The starting design is an 85-residue minibinder with three helices, set against a DUF2384 domain-containing protein from Verrucomicrobiales.

Target, possibly one domain of the protein: MNKVREGLSFDEFHAMQEIPGVTEEKMGALLGMSRATLHRRKNTGFLDRAESDRLVRYARVFRTVRDFHRNQETAARWLNSPEMAFNYENPLDYADTEIGAREVEALIWRIENGVPN

Starting binder: MEEIERELLEKYRKRLDYYLDFYEEVKEEGKSDVTLDRVLSLASVVMEGDVLEKAKRKGLSEEEAFEILSKVDEKLEKIARERIQ

Predicted starting complex, target first:
């Protein structure tokens, strides 16, 4: 009965889901969940450690994009639209790897500082 | 404006402690890439919905809400870095 909780709560999952404005299934897939796993996590109320680590990894990207746009709808639209700098992939999907996530952040930094791509 | 900032800081300082506990546990185990910056970003993202709701109730613009969020973010970061010391 004294088992230590392994991960973050599903409340954090929902808060993160709001930034890109995607479905629970899509957000779960980004964290490596099957539909069955997502169902189980909703019932327990907690993510496992690996899912939590992935969630935290997205948090920096999402904060960066959110802070740049300063408009919830605009940030979500950008994350879900083809981006020329990423070979017309959506930034959200491009950020699926650590390297891709860093490139999304770098693009925002360059735009903010007036540096051409 | 100051009232919203104070309420958010009080609420999210406790939430930040929860995330910092998680960060320290996984770091002690040596098996995670979780960084302080990522934990602070999680707190900021989680806080966004609450800030937008509180600002809307006071008749503030979304831009004003993000200004409040930014100010609270800075204070939470200072608190977190002092705790980790």
């Amino acid at each position: 009965m004294n088992k230590v909780r392994e991960g973050l709560s599903f409340d954090e999952f929902h808060a993160m889901q709001e930034i890109p404005g995607v479905t629970e299934e899509k957000m779960g897939a980004l964290l490596g969940m099957s539909r069955a796993t997502l169902h189980r996590r909703k019932n327990t109320g907690f993510l496992d450690r690996a899912e939590s680590d992935r969630l935290v990894r997205y948090a920096r990207v999402f904060r960066t994009v959110r802070d740049f746009h300063r408009n919830q709808e605009t940030a979500a639209r950008w994350l879900n639209s083809p981006e020329m700098a990423f070979n017309y992939e959506n930034p959200l999907d491009y950020a699926d790897t650590e390297i891709g996530a860093r490139e999304v952040e770098a693009l925002i930094w360059r735009i903010e500082n007036g540096v051409p791509n | 404006m100051e009232e919203i900032e104070r309420e958010l800081l009080e609420k999210y300082r406790k939430r930040l402690d929860y995330y910092l506990d998680f960060y320290e546990e996984v770091k002690e185990e040596g098996k995670s890439d979780v960084t302080l910056d990522r934990v602070l970003s999680l707190a900021s993202v989680v806080m966004e919905g609450d800030v937008l709701e509180k600002a809307k109730r006071k008749g503030l613009s979304e831009e004003e809400a993000f200004e409040i969020l930014s100010k609270v973010d800075e204070k939470l970061e200072k608190i977190a870095r002092e705790r980790i010391q």

Binder helix 1 runs past target Gly7, Leu8, Glu12 and Arg49. Helix 2 lays Leu42 and Val45 against a nonpolar patch around target Met16, with arginines along its edge. Helix 3 reaches the target from Arg63 to Gln72. All structures and binding effects here are computed predictions, which may be mistaken.

Each mutant is made from the reference, the best design so far, and compared with it. Mutations carry binder numbering.

## Mutant 1: R15A, F22M

R15A with F22M gives a large predicted loss. In the reference, binder Arg15 forms a salt bridge with target Glu12, and Phe22 rests on target Gly7 and Leu8. Alanine cannot pair with a charge, and methionine lacks the flat ring. Either could matter, but the mutant has no reliable pose to inspect.

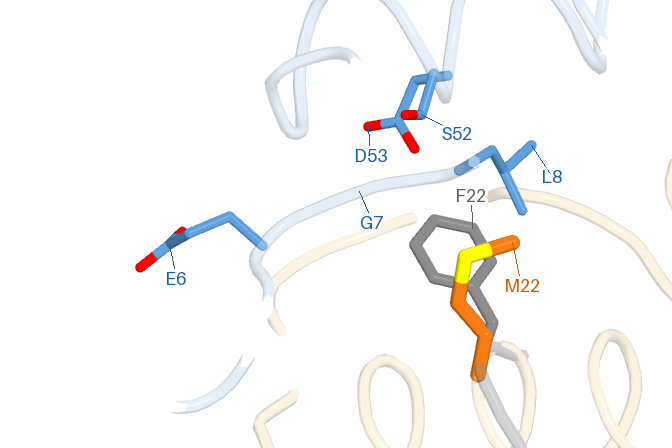
F22M overlaid on the reference pose near target Gly7 and Leu8, with the old side chain gray, the new one orange and target residues blue. The close-ups each come from a single predicted structure, whose polar contacts are dashed; only those that persist from model to model count as bonds in the text.

## Mutant 2: V46I, F66H

With V46I and F66H, the modelled interface improves greatly. Binder Ile46 touches target Ala15, as valine did, while His66 keeps target Arg70 but leaves Arg66. Elsewhere, binder Tyr18 gains packing on target Leu8 and a hydrogen bond to the Ser9 backbone. The mutated sites themselves offer little explanation for so large a gain. This mutant becomes the reference.

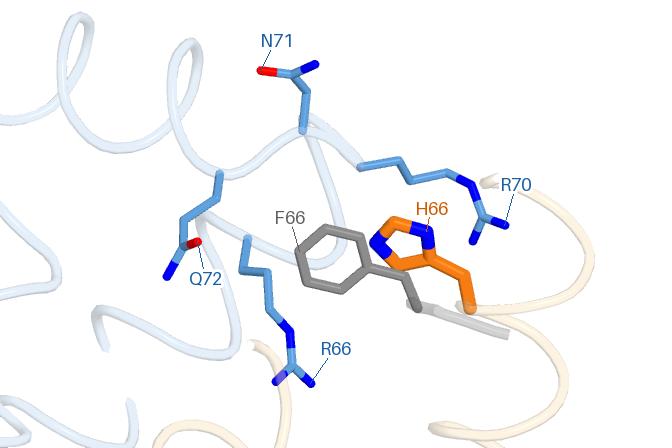
F66H beside target Arg66, Arg70 and Asn71.

## Mutant 3: R38E, H66F

R38E and the reversal H66F bring a predicted gain. Binder Arg38 paired with target Glu98 but lay among target Arg57, Arg60 and Arg102. Glu38 bridges to Arg60 instead, as binder Asp37 loses that partner. An acid plausibly suits this positive neighborhood, despite Glu98 nearby. Binder Phe66 also recovers packing on target Arg66, so the credit cannot be divided. Both mutations are carried forward.

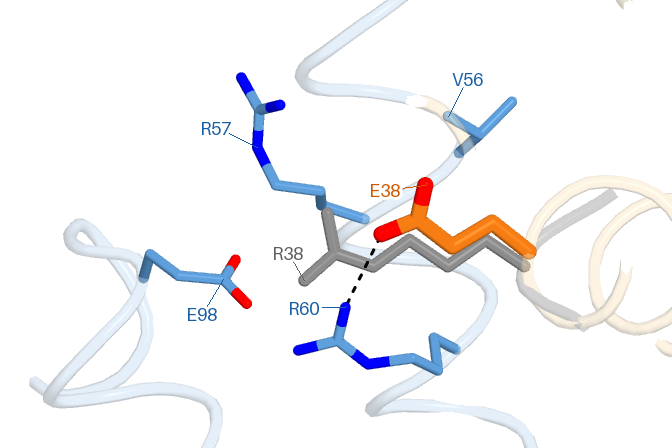
R38E among target Val56, Arg57, Arg60 and Glu98.

## Mutant 4: E29D, S44V

The modelled interface deteriorates with E29D and S44V. Binder Asp29 preserves the salt bridge to target Arg49. Val44 still lies against target Arg63 but has no hydroxyl to maintain serine's hydrogen bond with Arg66, which may be part of the cost. The reference stays.

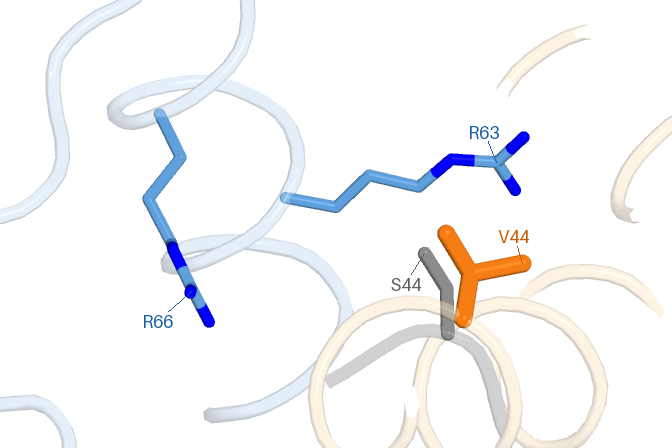
S44V next to target Arg63 and Arg66.

## Mutant 5: D33Q, L42D

D33Q and L42D produce a large predicted loss, and no dependable pose. Binder Asp33 only grazed target Arg57, whereas Leu42 nestled against target Glu12, Met16, Leu55 and Ala59. L42D is the likelier cause, since burying a carboxylate among mostly nonpolar side chains strips away its water with little in return.

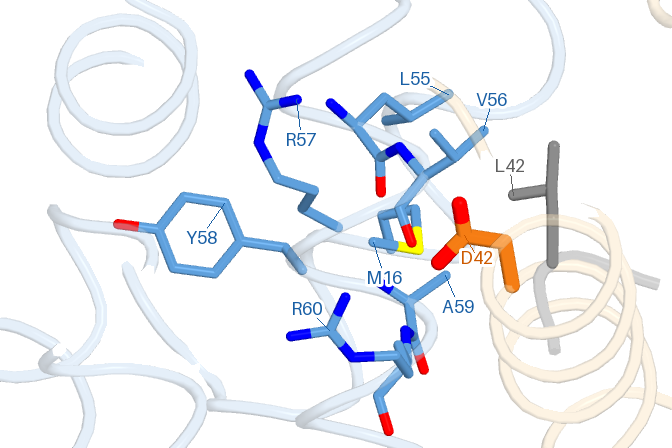
L42D overlaid on the reference pose near target Met16, Leu55 and Ala59.

## Mutant 6: S41W, E62N

Combining S41W with E62N leads to a predicted loss. Binder Ser41 fitted against target Ala59 and Arg63. Tryptophan trades Ala59 for Arg60, and neighboring binder Leu42 loses some packing, suggesting that the ring is too bulky here. Binder Asn62 bonds to the target Arg70 backbone but gives up glutamate's contacts with Asn71 and Gln72.

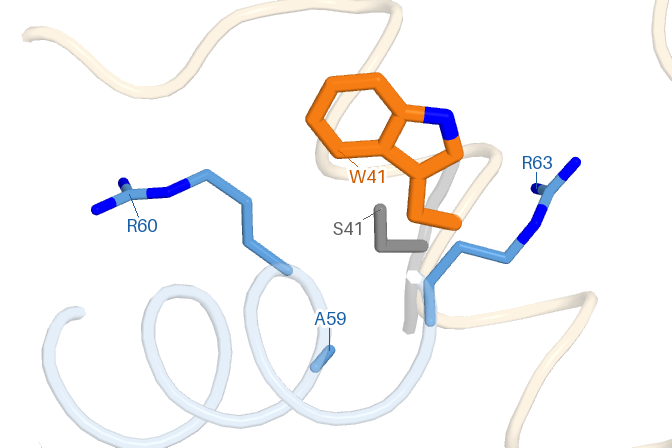
S41W beside target Ala59, Arg60 and Arg63.

## Mutant 7: E29D, E62M, L69A

With E29D, E62M and L69A together, the modelled interface deteriorates. Binder Asp29 now pairs with target Lys3 as well as Arg49. However, Met62 abandons target Asn71 and the Gln72 backbone, and Ala69 falls short of target Arg66, where leucine packed. Loosening helix 3 may outweigh the added salt bridge.

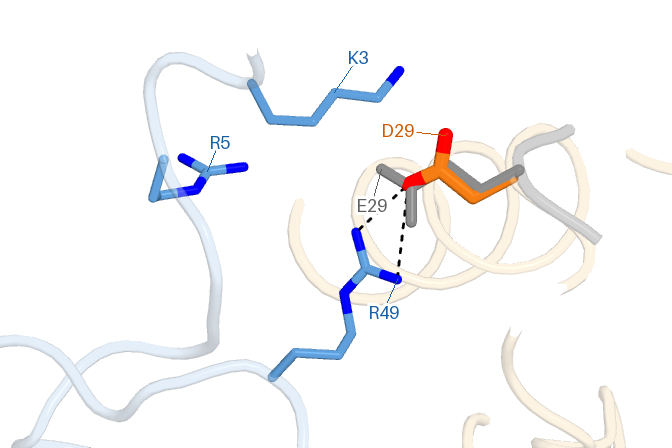
E29D with target Lys3, Arg5 and Arg49.

## Mutant 8: Y18F, E25N

Y18F plus E25N results in a predicted loss. Binder Tyr18 lay on target Leu8 and Ser9 and hydrogen-bonded to the Ser9 backbone. Phenylalanine, lacking the hydroxyl, merely brushes Leu8, so that bond may hold the ring in place. Binder Asn25 also loses glutamate's contact with target Arg5, and Leu42 shifts off Met16 and Leu55.

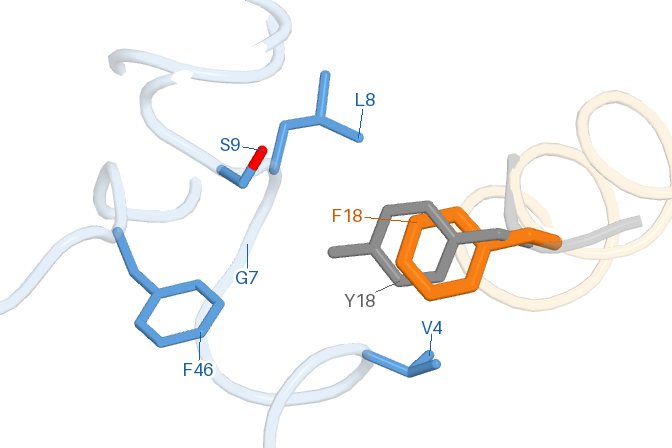
Y18F near target Leu8 and Ser9.

## Mutant 9: R15K, I46L, E48K

The modelled interface deteriorates sharply under R15K, I46L and E48K. Although still positive, binder Lys15 fails to hold target Glu12, perhaps lacking arginine's reach. Lys48 replaces a salt bridge to target Arg66 with a like charge against it. Leu46 keeps isoleucine's contacts with target Glu12 and Ala15, so the broken salt bridges look more suspect, though binder Tyr18 also loses its hold.

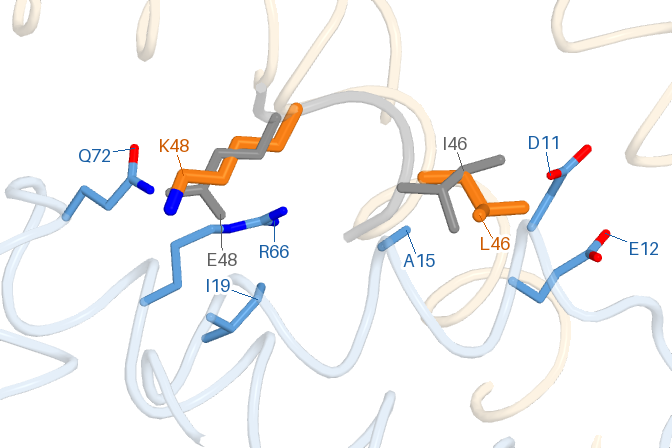
E48K and I46L with target Glu12, Ala15, Arg66 and Gln72.

## Mutant 10: L40F, L69Y

A predicted loss follows L40F and L69Y. Binder Phe40 packs against target Arg63, which leucine scarcely reached. Tyr69, however, leaves target Arg66 and only skims Arg63 and Asp67, while binder Asp73 loses a salt bridge to Arg66. As with L69A, giving up leucine's fit on Arg66 may contribute.

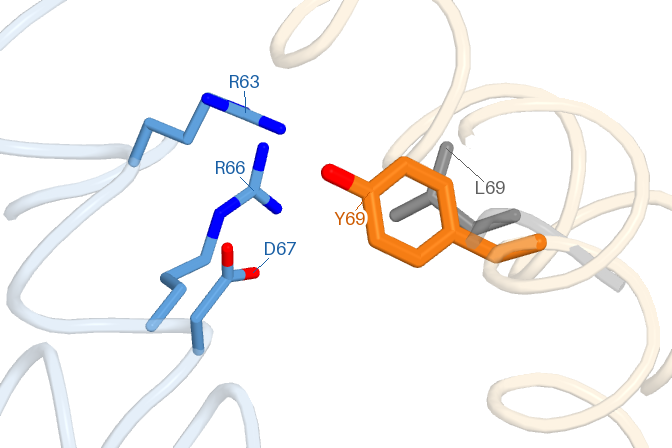
L69Y near target Arg63, Arg66 and Asp67.

## Mutant 11: V45I, E48R

V45I and E48R cause a large predicted loss. Binder Ile45 keeps target Met16 and Ile19 but exchanges Ala59 and Arg63 for Ala15 and Phe62. Binder Arg48 leaves glutamate's partner, target Arg66, for Ile19 and a hydrogen bond with Gln72. Together with E48K, this suggests that Arg66 repels a positive side chain here, though neither mutation is tested alone.

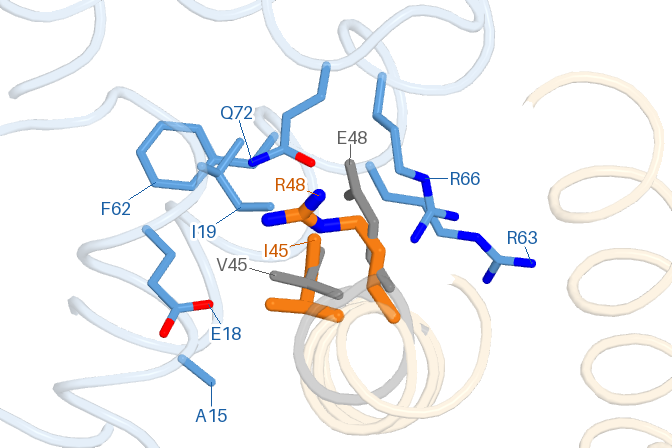
V45I and E48R with target Ile19, Phe62, Arg66 and Gln72.

## Mutant 12: E38D, E48V

For E38D with E48V, the result is a predicted loss. Binder Asp38 retains the salt bridge to target Arg60 and the contact with Val56, but the shorter chain no longer lies along Arg57 and Arg60. Binder Val48 touches target Arg66 yet offers it no polar partner. Both chain length and polarity may count.

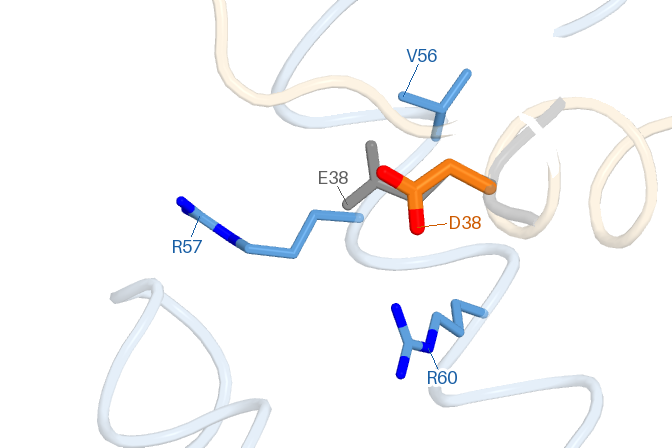
E38D beside target Val56, Arg57 and Arg60.

## Mutant 13: S44N, V45L

S44N and V45L make the modelled interface deteriorate. Binder Asn44 preserves serine's contacts with target Arg63 and Arg66, while Leu45 swaps target Ile19 for Phe62. Binder Leu42 also slips off target Leu55. Both enlargements of Val45 accompany predicted losses, hinting that this site has little spare room.

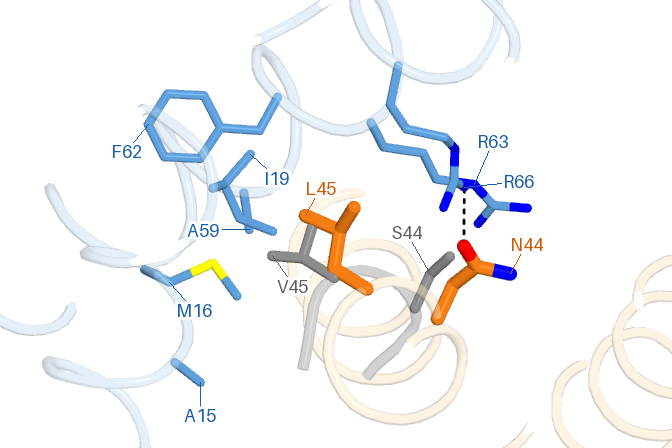
V45L and S44N with target Met16, Ile19, Phe62 and Arg66.

## Mutant 14: Y19R, I46L

Y19R paired with I46L yields a predicted loss. Binder Tyr19 covered target Leu8 and Glu12 and hydrogen-bonded to Glu12. Arg19 forms a salt bridge there, but binder Arg15 loses its own, so the arginines seem to compete for the acid. The ring's packing is gone, binder Tyr18 moves toward target Arg5, and Leu46 loses target Ala15.

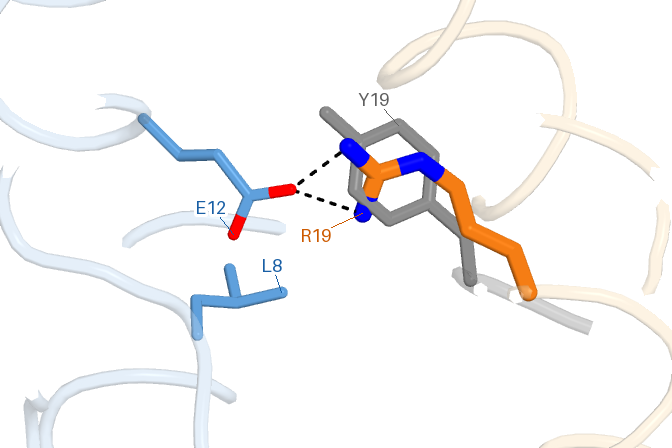
Y19R next to target Leu8 and Glu12.

## Mutant 15: E25R, I46V, E48Q

With E25R, I46V and E48Q, the modelled interface improves. Binder Glu25 rested on target Arg5, and Arg25 now hydrogen-bonds to its backbone, despite the like charge of target Arg49 nearby. Binder Gln48 replaces the salt bridge to target Arg66 with hydrogen bonds to Arg66 and Gln72, suggesting that a neutral amide can serve in place of the acid. Restored Val46 keeps target Ala15 but leaves Glu12. No mutation can be credited alone, and all three enter the reference.

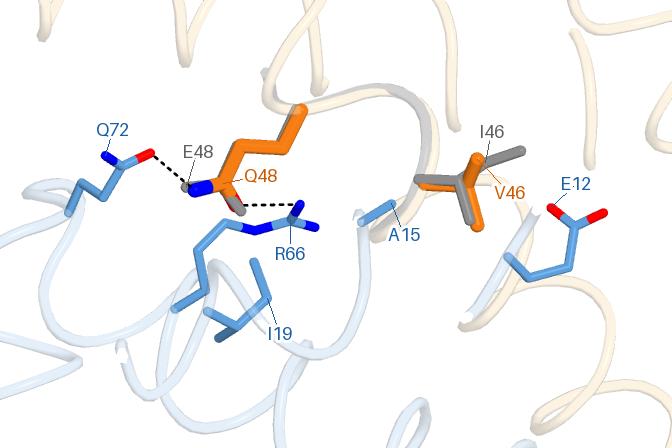
E48Q and I46V with target Glu12, Ala15, Arg66 and Gln72.

## Mutant 16: R15S, L42H, E62D

R15S, L42H and E62D give a large predicted loss, with no trustworthy pose. Binder Ser15 cannot form a salt bridge with target Glu12, and Asp62 may be too short to reach the target Gln72 backbone. His42 brings a polar ring to leucine's seat on target Met16, Leu55 and Ala59, probably a poor match, as with L42D.

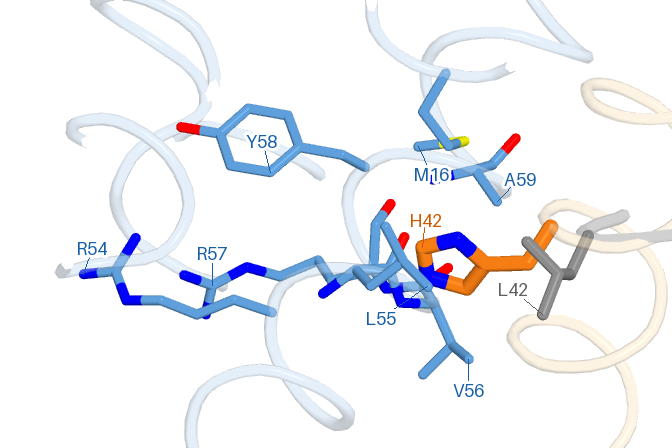
L42H overlaid on the reference pose near target Met16, Leu55 and Ala59.

## The resulting design

Mutant 15 is the best overall, a large predicted gain over the start, with a confidently modelled interface. It differs from the start by E25R, R38E and E48Q, since both mutations of mutant 2 have been reversed.

Final binder: MEEIERELLEKYRKRLDYYLDFYERVKEEGKSDVTLDEVLSLASVVMQGDVLEKAKRKGLSEEEAFEILSKVDEKLEKIARERIQ

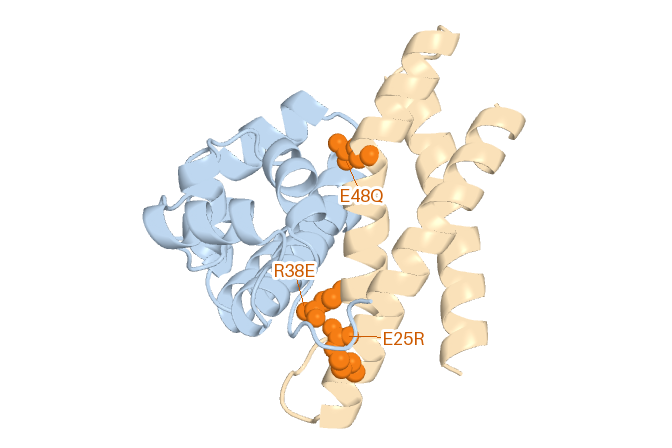
The final complex, with the target pale blue, the binder pale orange and side chains that differ from the start as orange spheres.

## What the predictions favor

Every mutant combines mutations, so these preferences are inferences. At the center, the predictions favor compact nonpolar side chains, binder Leu42 and Val45, on the target patch of Met16, Ile19, Leu55 and Ala59, with small Ser41 alongside. On helix 1 they favor Arg15 for target Glu12, and aromatic Tyr18, Tyr19 and Phe22 along the target stretch from Gly7 to Glu12, with both tyrosines hydrogen-bonding.

Around the target's arginines, the favored binder residues are Glu29 for Arg49, Glu38 for Arg60, and Ser44, Gln48 and Leu69 for Arg66. Binder Arg25 and Glu62 reach the target backbone at Arg5 and Gln72.

The predictions argue against polar residues at binder position 42, a positive charge at 48 and replacing Arg15, all of which accompany large losses. More mildly, they discourage extra bulk at 41, 45 and 69, and a second arginine competing for target Glu12.